A helical protein surface that mixes nonpolar side chains with charged and polar ones poses a double problem: a binder must cover the former while replacing the hydrogen bonds that the latter make with water. Here that surface belongs to SWR1-complex protein 7 (SWC7) of Kluyveromyces lactis, and the binder is an antibody Fv. All structures and binding changes are predicted by computation, not observed.

Target sequence: MSTQNDSIALLLLQITLYHQQELAHADSSLSLDELLVEPIVDNTVVEKFTSHSMVQIYAPELAPLNIRSIKGLISDLFTNTNIQEPKNLITLANHYYSERLNYLQEEKIPELIQQMKDEYRKLAE

Starting Fv: VH: EVQLVESGGGLVQPGGSLRLSCAASGFTFSSYSMNWVRQAPGKGLEWVSYISSSGDYIYYADSVKGRFTISRDNAKNSLSLQMNSLRDEDTAVYYCAREGGYSSGWLHYYYGMDVWGQGTTVTVSS VL: DIQMTQSPSSVSASVGDRVTITCRASQGIRSWLAWYQQKPGKAPKFLIYKASSLQSGVPSRFSGSGSGTDFTLTISSLQPEDFATYYCQQANSFPYTFGGGTKVEIK

Here is the predicted structure of the unmutated complex.
């Protein structure tokens, strides 16, 4: 899975999680603990995700997805993400945040540093 | 200093319209949910409307649904309340109020309205 | 909608008195209750959040207690600046609702 997929997964999880918090805030009959495991995915989640600049720029193929497809993506994150903790929106988000942070620290930042060193050397010539 | 300043109140006939504004300063406006709360003369407080920090979550009191529209412009640090089809019972002082809260990890908690403006008066009278 | 019933509607008290104001929710609201103080011609002032937590800058003579449906605000030793109307407000769910207010007057 590419690092772009990890960032897009994190975005979808964050949008979905925030939506559950707002729903539970608005309606005392909704339990946030239950929504973290079985989130309500509606047009608000779909619109916020598909219109997001990260999706438009880095994953434009996801922009035309409908609610059924977005529900499918969330279901796939619950099913396919291998973590030791009980799965919920928070533990899944923590996983993808950690994967993104590790990529930045171990691979991307060293690569960018090397690219800057190479560009500087070219300019100094 | 944190400040909220309302404007746009006035005298209007039943069925008329007004647009209230609230200018925010001294804090990161885009990080806070906002409310409108009103108080009729000699009466208690009545919540009117809520809008989340992003503007994506909006709720209204039943008494104003379909007539009032809350909005915000985070680039201009302003909150607005468009009031249409005004009625005598809408006569009140209107306050804008900031929703207090904390974030912890991925979770956000809402605690009440920690900053209030001084209010703007709306009078609906024949 | 969650109705908030506040009592008494008014109280006459002297400086130094202990004043207790009650607020009852029609449904459980856990600890999502706030208290406000309002003086004539002024905006409400935030006193207490989450039923019992004092907002920064609020004197320690103010305290809140309760959970579920029954809540109290206590002023342990009333001061001249405490004569005001007090409102409770549930923040558990929309629509937000306020109690009817309790006016604390000088005897």
């Amino acid at each position: 899975m590419s690092t772009q997929n990890d960032s897009i997964a994190l975005l979808l999880l964050q949008i979905t999680l925030y939506h559950q918090q707002e729903l539970a805030h608005a309606d005392s009959s909704l339990s946030l603990d239950e929504l973290l495991v079985e989130p309500i995915v509606d047009n608000t989640v779909v619109e916020k995700f598909t219109s997001h600049s990260m999706v438009q720029i880095y994953a434009p193929e996801l922009a035309p997805l409908n609610i059924r497809s977005i529900k499918g993506l969330i279901s796939d994150l619950f099913t396919n993400t291998n973590i030791q903790e009980p799965k919920n929106l928070i533990t899944l988000a923590n996983h993808y945040y950690s994967e993104r942070l590790n990529y930045l620290q171990e691979e991307k930042i060293p690569e960018l540093i090397q690219q800057m060193k190479d560009e500087y050397r070219k300019l100094a010539e | 200093e944190v400040q909220l300043v309302e404007s746009g109140g006035g005298l209007v006939q039943p069925g008329g319209s007004l647009r209230l504004s609230c200018a925010a300063s001294g804090f990161t406006f885009s990080s806070y949910s906002m409310n409108w709360v009103r108080q009729a003369p000699g009466k208690g407080l009545e919540w009117v409307s809520y809008i989340s920090s992003s503007g994506d979550y909006i709720y209204y009191a039943d008494s104003v649904k379909g007539r009032f529209t809350i909005s915000r412009d985070n680039a201009k640090n302003s909150l607005s309340l468009q009031m249409n089809s005004l009625r005598d019972e809408d006569t009140a002082v209107y306050y804008c109020a900031r929703e207090g809260g904390y974030s912890s990890g991925w979770l956000h908690y809402y605690y009440g309205m920690d900053v209030w403006g001084q209010g703007t008066t709306v009078t609906v009278s024949s | 909608d969650i109705q908030m019933t506040q009592s008494p509607s008014s109280v006459s008290a002297s400086v130094g008195d202990r004043v207790t104001i009650t607020c009852r929710a029609s449904q459980g609201i856990r600890s999502w209750l706030a208290w406000y103080q309002q003086k004539p011609g002024k905006a409400p002032k935030f006193l207490i959040y989450k039923a019992s937590s004092l907002q920064s800058g609020v004197p320690s003579r103010f305290s809140g207690s309760g959970s579920g449906t029954d809540f109290t605000l206590t002023i342990s030793s009333l001061q001249p600046e405490d004569f005001a109307t007090y409102y409770c407000q549930q923040a558990n769910s929309f629509p937000y609702t306020f109690g009817g207010g309790t006016k604390v007057e000088i005897k």

Binder residues are marked HC (heavy chain) or LC (light chain) and numbered sequentially along each chain. Each variant is built on the best design so far, the incumbent, and compared with it. Swaps carry forward only when a variant replaces the incumbent.

With HC S104T introduced in CDR-H3, predicted affinity falls slightly. Neither serine nor threonine makes steady contact with the target. Elsewhere, the backbone of HC Trp106 loses a hydrogen bond to target Gln21, while LC Ser93 settles against target His25. Any cost seems indirect, and the starting design stays.

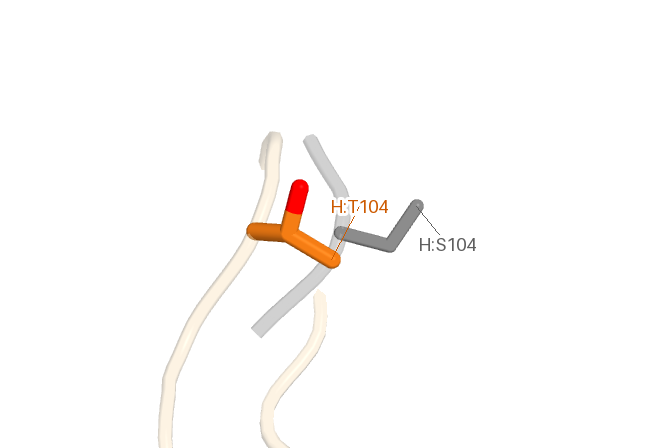
HC S104T, with the old side chain gray and the new one orange; target residues, blue in close-ups, are too distant to appear. Only one of the repeated predictions is pictured each time, with dashes for its possible hydrogen bonds; a bond that most other predictions lack is treated as absent in the text.

Once LC F94Y is made in CDR-L3, the modeled interaction is about as strong as before. Both rings lie against target His25 and Ala26, and tyrosine adds hydrogen bonds to His25. Among other shifts, however, LC Tyr96 loses its own bond to that histidine. Gains and losses may cancel, and the swap is set aside.

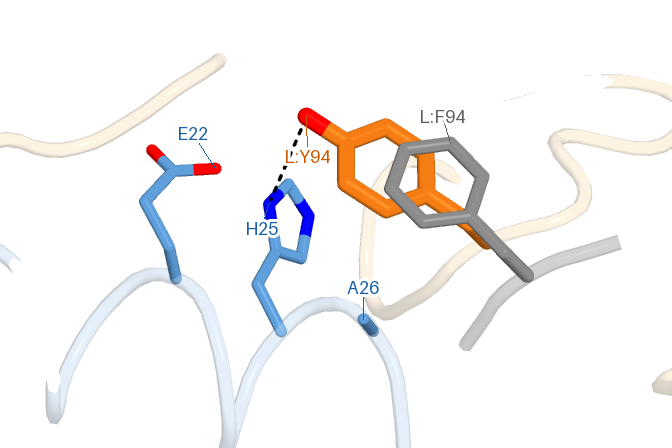
LC F94Y beside target Glu22, His25 and Ala26.

For the variant combining HC Y102K and LC N92Y, binding is expected to increase. HC position 102, in CDR-H3, has no lasting contact before or after. In CDR-L3, LC Asn92 only grazes target His25, whereas Tyr92 hydrogen-bonds to it through the backbone. HC Tyr50 also gains packing against target Glu22. CDR-L3 may be better seated, but neither swap can be credited alone. Both enter the new incumbent.

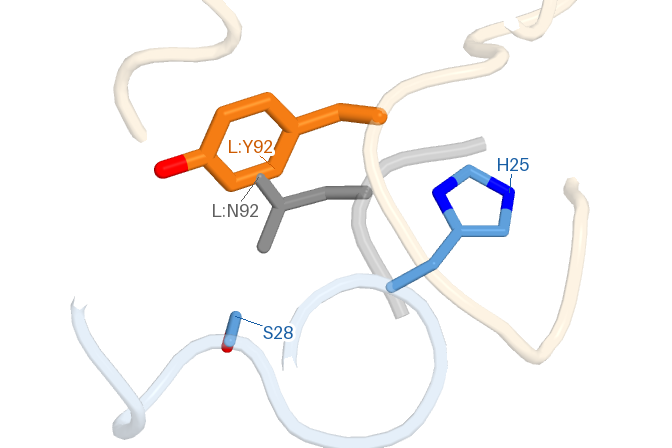
LC N92Y beside target His25 and Ser28.

When HC S52N, HC H108Q and LC S93R are modeled together, the stability of the complex is essentially unaffected. HC Asn52, in CDR-H2, turns a glancing contact with target Tyr18 into a hydrogen bond, and HC Gln108 keeps the backbone bond to target Gln21. LC Arg93 reaches farther than serine, bonding to the backbone of target Ala24 and resting on His25 and Ser28. Lost packing against target Glu22, Thr44 and Ile90 may offset these gains. The incumbent stands.

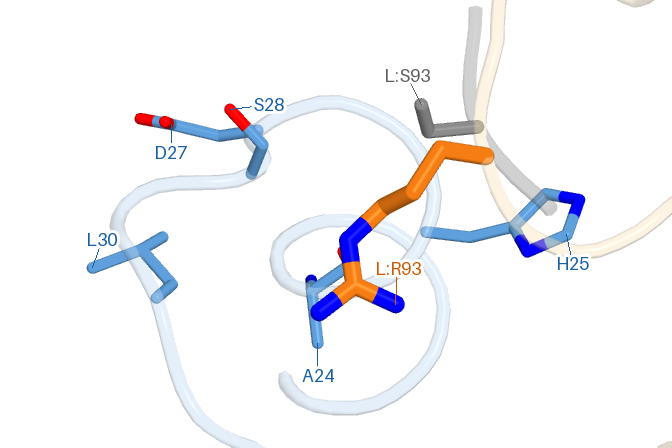
LC S93R among target Ala24, His25, Asp27, Ser28 and Leu30.

With HC H108Q introduced alone, predicted affinity probably falls. This CDR-H3 position binds target Gln21 through its backbone, which either residue can supply. HC Tyr50 loses its packing against target Glu22, but the contacts offer no clear reason to prefer histidine. The swap is dropped.

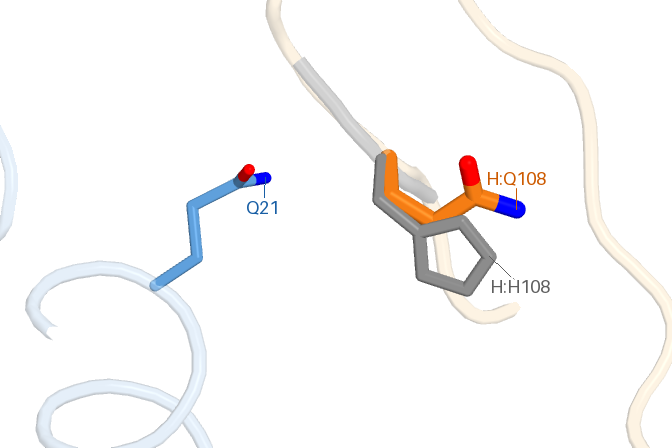
HC H108Q beside target Gln21.

Once HC G101T and LC F94Y are made, the predicted interaction is severely undermined. In the incumbent, HC Gly101 has no steady target contact, and LC Phe94 engages target His25 and Ala26. The variant cannot be placed reliably, so its contacts are unknown. Since LC F94Y is neutral in the starting design, suspicion falls on threonine, whose β-branched side chain might distort CDR-H3, although that swap is not isolated. Neither is kept.

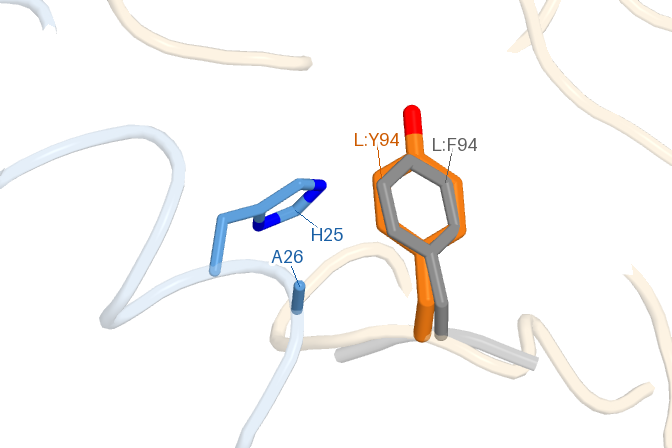
LC F94Y beside target His25 and Ala26.

For the variant pairing HC S104T with LC S93R, binding is expected to stay level. HC Thr104 again finds no stable partner. LC Arg93 lies along target His25 and Ser28, which serine only brushes, and bonds to the Ser28 backbone. Meanwhile, HC Trp106 loses contact with target Gln14 and Ile90, perhaps canceling the benefit. The incumbent remains.

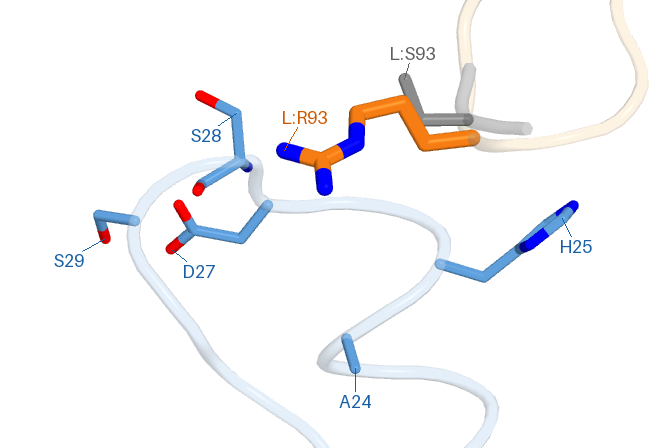
LC S93R among target Ala24, His25, Asp27, Ser28 and Ser29.

When HC S33N, HC Y109E, LC S93R and LC F94Y are modeled together, the complex is greatly stabilized. The HC swaps change little directly: position 33, in CDR-H1, still skims target Tyr18, and position 109, in CDR-H3, still lacks a steady contact. LC Arg93 bonds to the backbone of target Ala24 and covers His25 and Ser28. LC Tyr94 preserves the contacts of phenylalanine and adds a hydrogen bond to target Glu22, whose carboxylate suits a hydroxyl donor, while HC Tyr50 lets go of that glutamate.

Both LC swaps have already appeared without benefit, so the gain may depend on their pairing or on indirect help from the HC swaps. All four pass into the new incumbent.

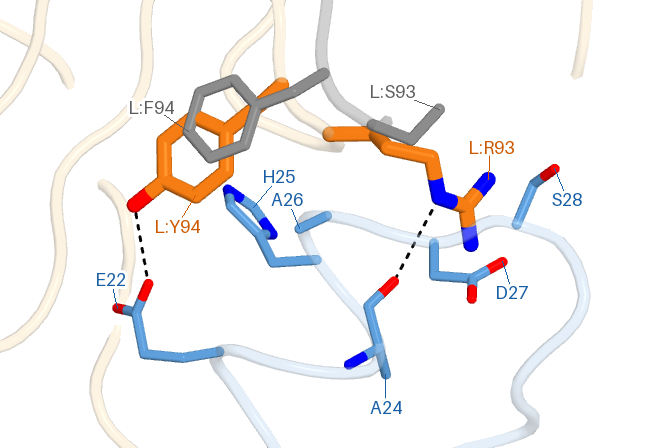
LC F94Y and LC S93R with target Glu22, Ala24, His25, Ala26, Asp27 and Ser28.

With HC Y57K introduced in CDR-H2, predicted affinity falls sharply. HC Tyr57 nestles among target Tyr18, His19, Glu22, Thr44 and Lys48 and hydrogen-bonds to His19. With lysine, no dependable binding arrangement emerges. A flexible cation is presumably a poor substitute for a broad ring, especially near target Lys48. Tyrosine stays.

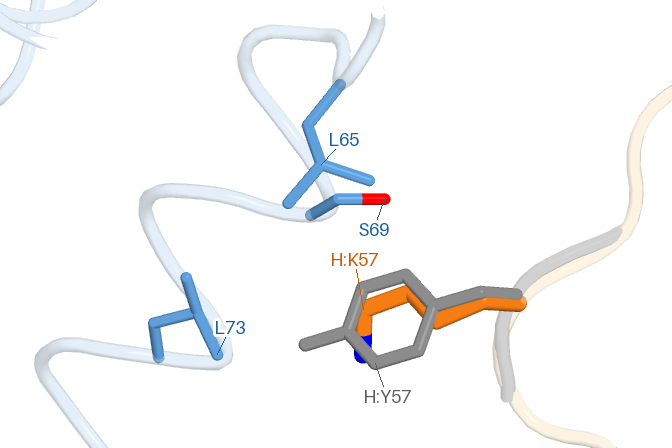
HC Y57K, with the old binder laid onto the new pose, near target Leu65, Ser69 and Leu73.

Once HC D56N and HC G100S are made, the computed interaction is weakened. In CDR-H2, HC Asp56 forms a salt bridge with target Lys48. Neutral asparagine touches both Lys48 and Thr44 of the target but cannot pair charges. HC position 100, in CDR-H3, makes no steady contact either way. The missing salt bridge is a plausible cause, although other bonds shift too, including a loss between LC Arg93 and target Ala24. The pair is rejected.

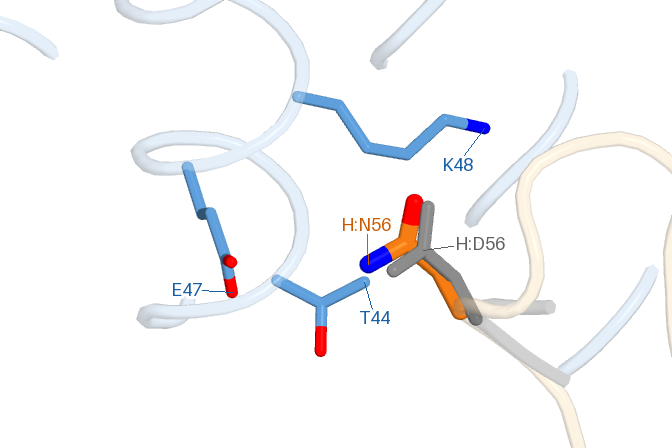
HC D56N beside target Thr44, Glu47 and Lys48.

For the variant carrying HC S54D and HC G101Y, binding is expected to match that of the incumbent. HC Asp54, in CDR-H2, replaces serine's hydrogen bond to target Lys48 with a salt bridge, which may add little because HC Asp56 already pairs with that charge. HC Tyr101 gains no lasting contact, and its tolerance suggests that bulk alone does not explain the earlier threonine result. Neither swap is retained.

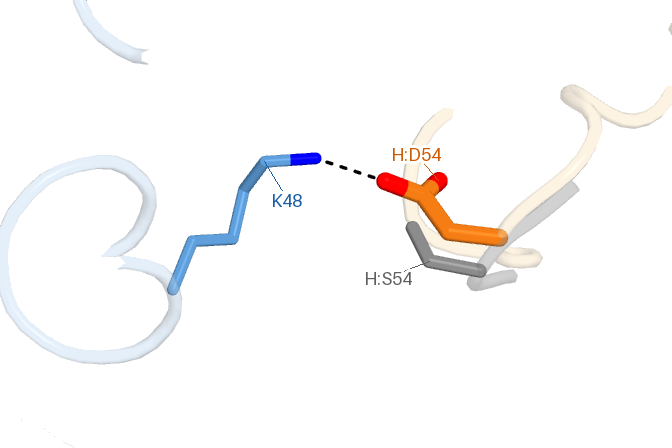
HC S54D beside target Lys48.

When HC G100S is modeled alone, the complex is about as stable as before. Serine, like glycine, has no persistent target contact, and the incumbent stays. This result serves as a control: it points to HC D56N as the likely source of the loss when the two are combined.

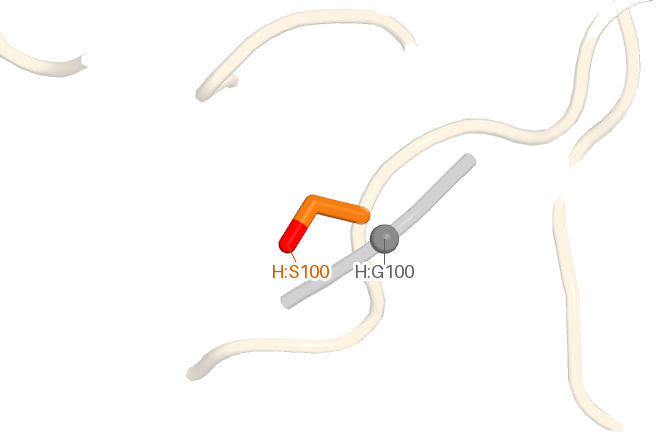
HC G100S, with no target residue near enough to be drawn.

With HC Y110W introduced in CDR-H3, predicted affinity rises. Tyrosine hydrogen-bonds to target Glu22 and leans on His25. Tryptophan gives up that bond but spreads across target Tyr18, Gln21, Glu22 and His25, while HC Tyr50 recovers its bond to Glu22. The larger ring appears to cover more surface without leaving the carboxylate short of partners. This variant becomes the incumbent.

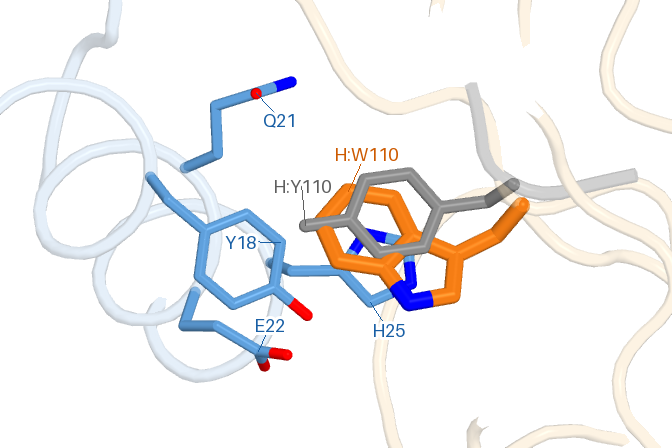
HC Y110W with target Tyr18, Gln21, Glu22 and His25.

Once HC W110M is made, the predicted interaction is greatly weakened. Of the target residues that tryptophan covers, methionine retains only His25, and LC Tyr92 and Tyr96 lose their hydrogen bonds to that histidine. Hydrophobicity alone seems insufficient: the preference for tryptophan, then tyrosine, suggests a need for a broad, rigid ring. Tryptophan stays.

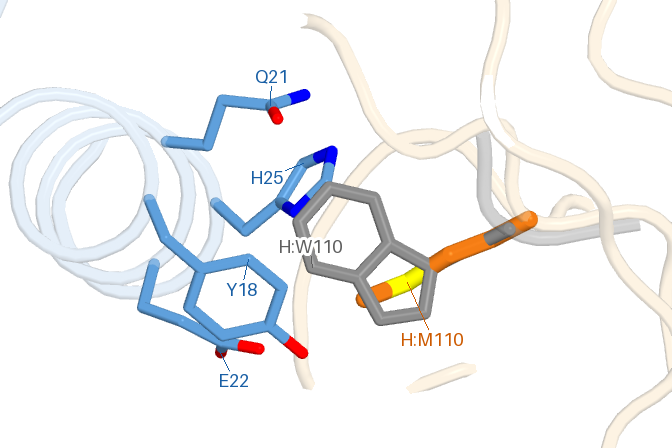
HC W110M with target Tyr18, Gln21, Glu22 and His25.

The best design overall carries HC S33N, Y102K, Y109E and Y110W with LC N92Y, S93R and F94Y. It is predicted to bind far better than the starting Fv, and its interface is modeled with confidence.

Final Fv: VH: EVQLVESGGGLVQPGGSLRLSCAASGFTFSSYNMNWVRQAPGKGLEWVSYISSSGDYIYYADSVKGRFTISRDNAKNSLSLQMNSLRDEDTAVYYCAREGGKSSGWLHEWYGMDVWGQGTTVTVSS VL: DIQMTQSPSSVSASVGDRVTITCRASQGIRSWLAWYQQKPGKAPKFLIYKASSLQSGVPSRFSGSGSGTDFTLTISSLQPEDFATYYCQQAYRYPYTFGGGTKVEIK

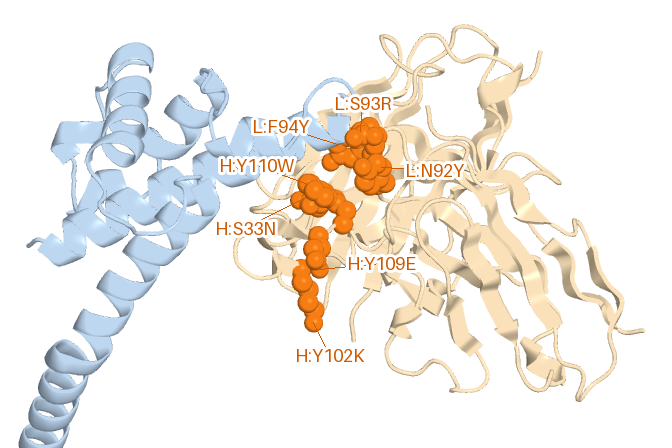
The final complex, with the target pale blue, the binder pale orange and side chains that differ from the start as orange spheres.

Against this site, the predictions favor broad aromatic side chains supported by polar partners. Tyrosine at HC 57 and tryptophan at HC 110 cover the target helix from Tyr18 to His25, and aspartate at HC 56 pairs with target Lys48. HC Trp106 and Leu107, never varied, cover the patch that includes target Leu10, Leu17, Ile90 and Tyr97. Target Glu22 takes hydrogen bonds from HC Tyr50 and LC Tyr94, while LC Tyr92, Arg93, Tyr94 and Tyr96 surround target His25. The CDR-L3 swaps are favored only in the combinations that introduce them, so their HC companions are best kept too.

The predictions disfavor lysine at HC 57, methionine at HC 110 and, by inference, loss of charge at HC 56. Less certainly, they discourage threonine at HC 101 and glutamine at HC 108. Additional polar contacts do not by themselves promise tighter predicted binding, particularly when existing packing is lost in exchange.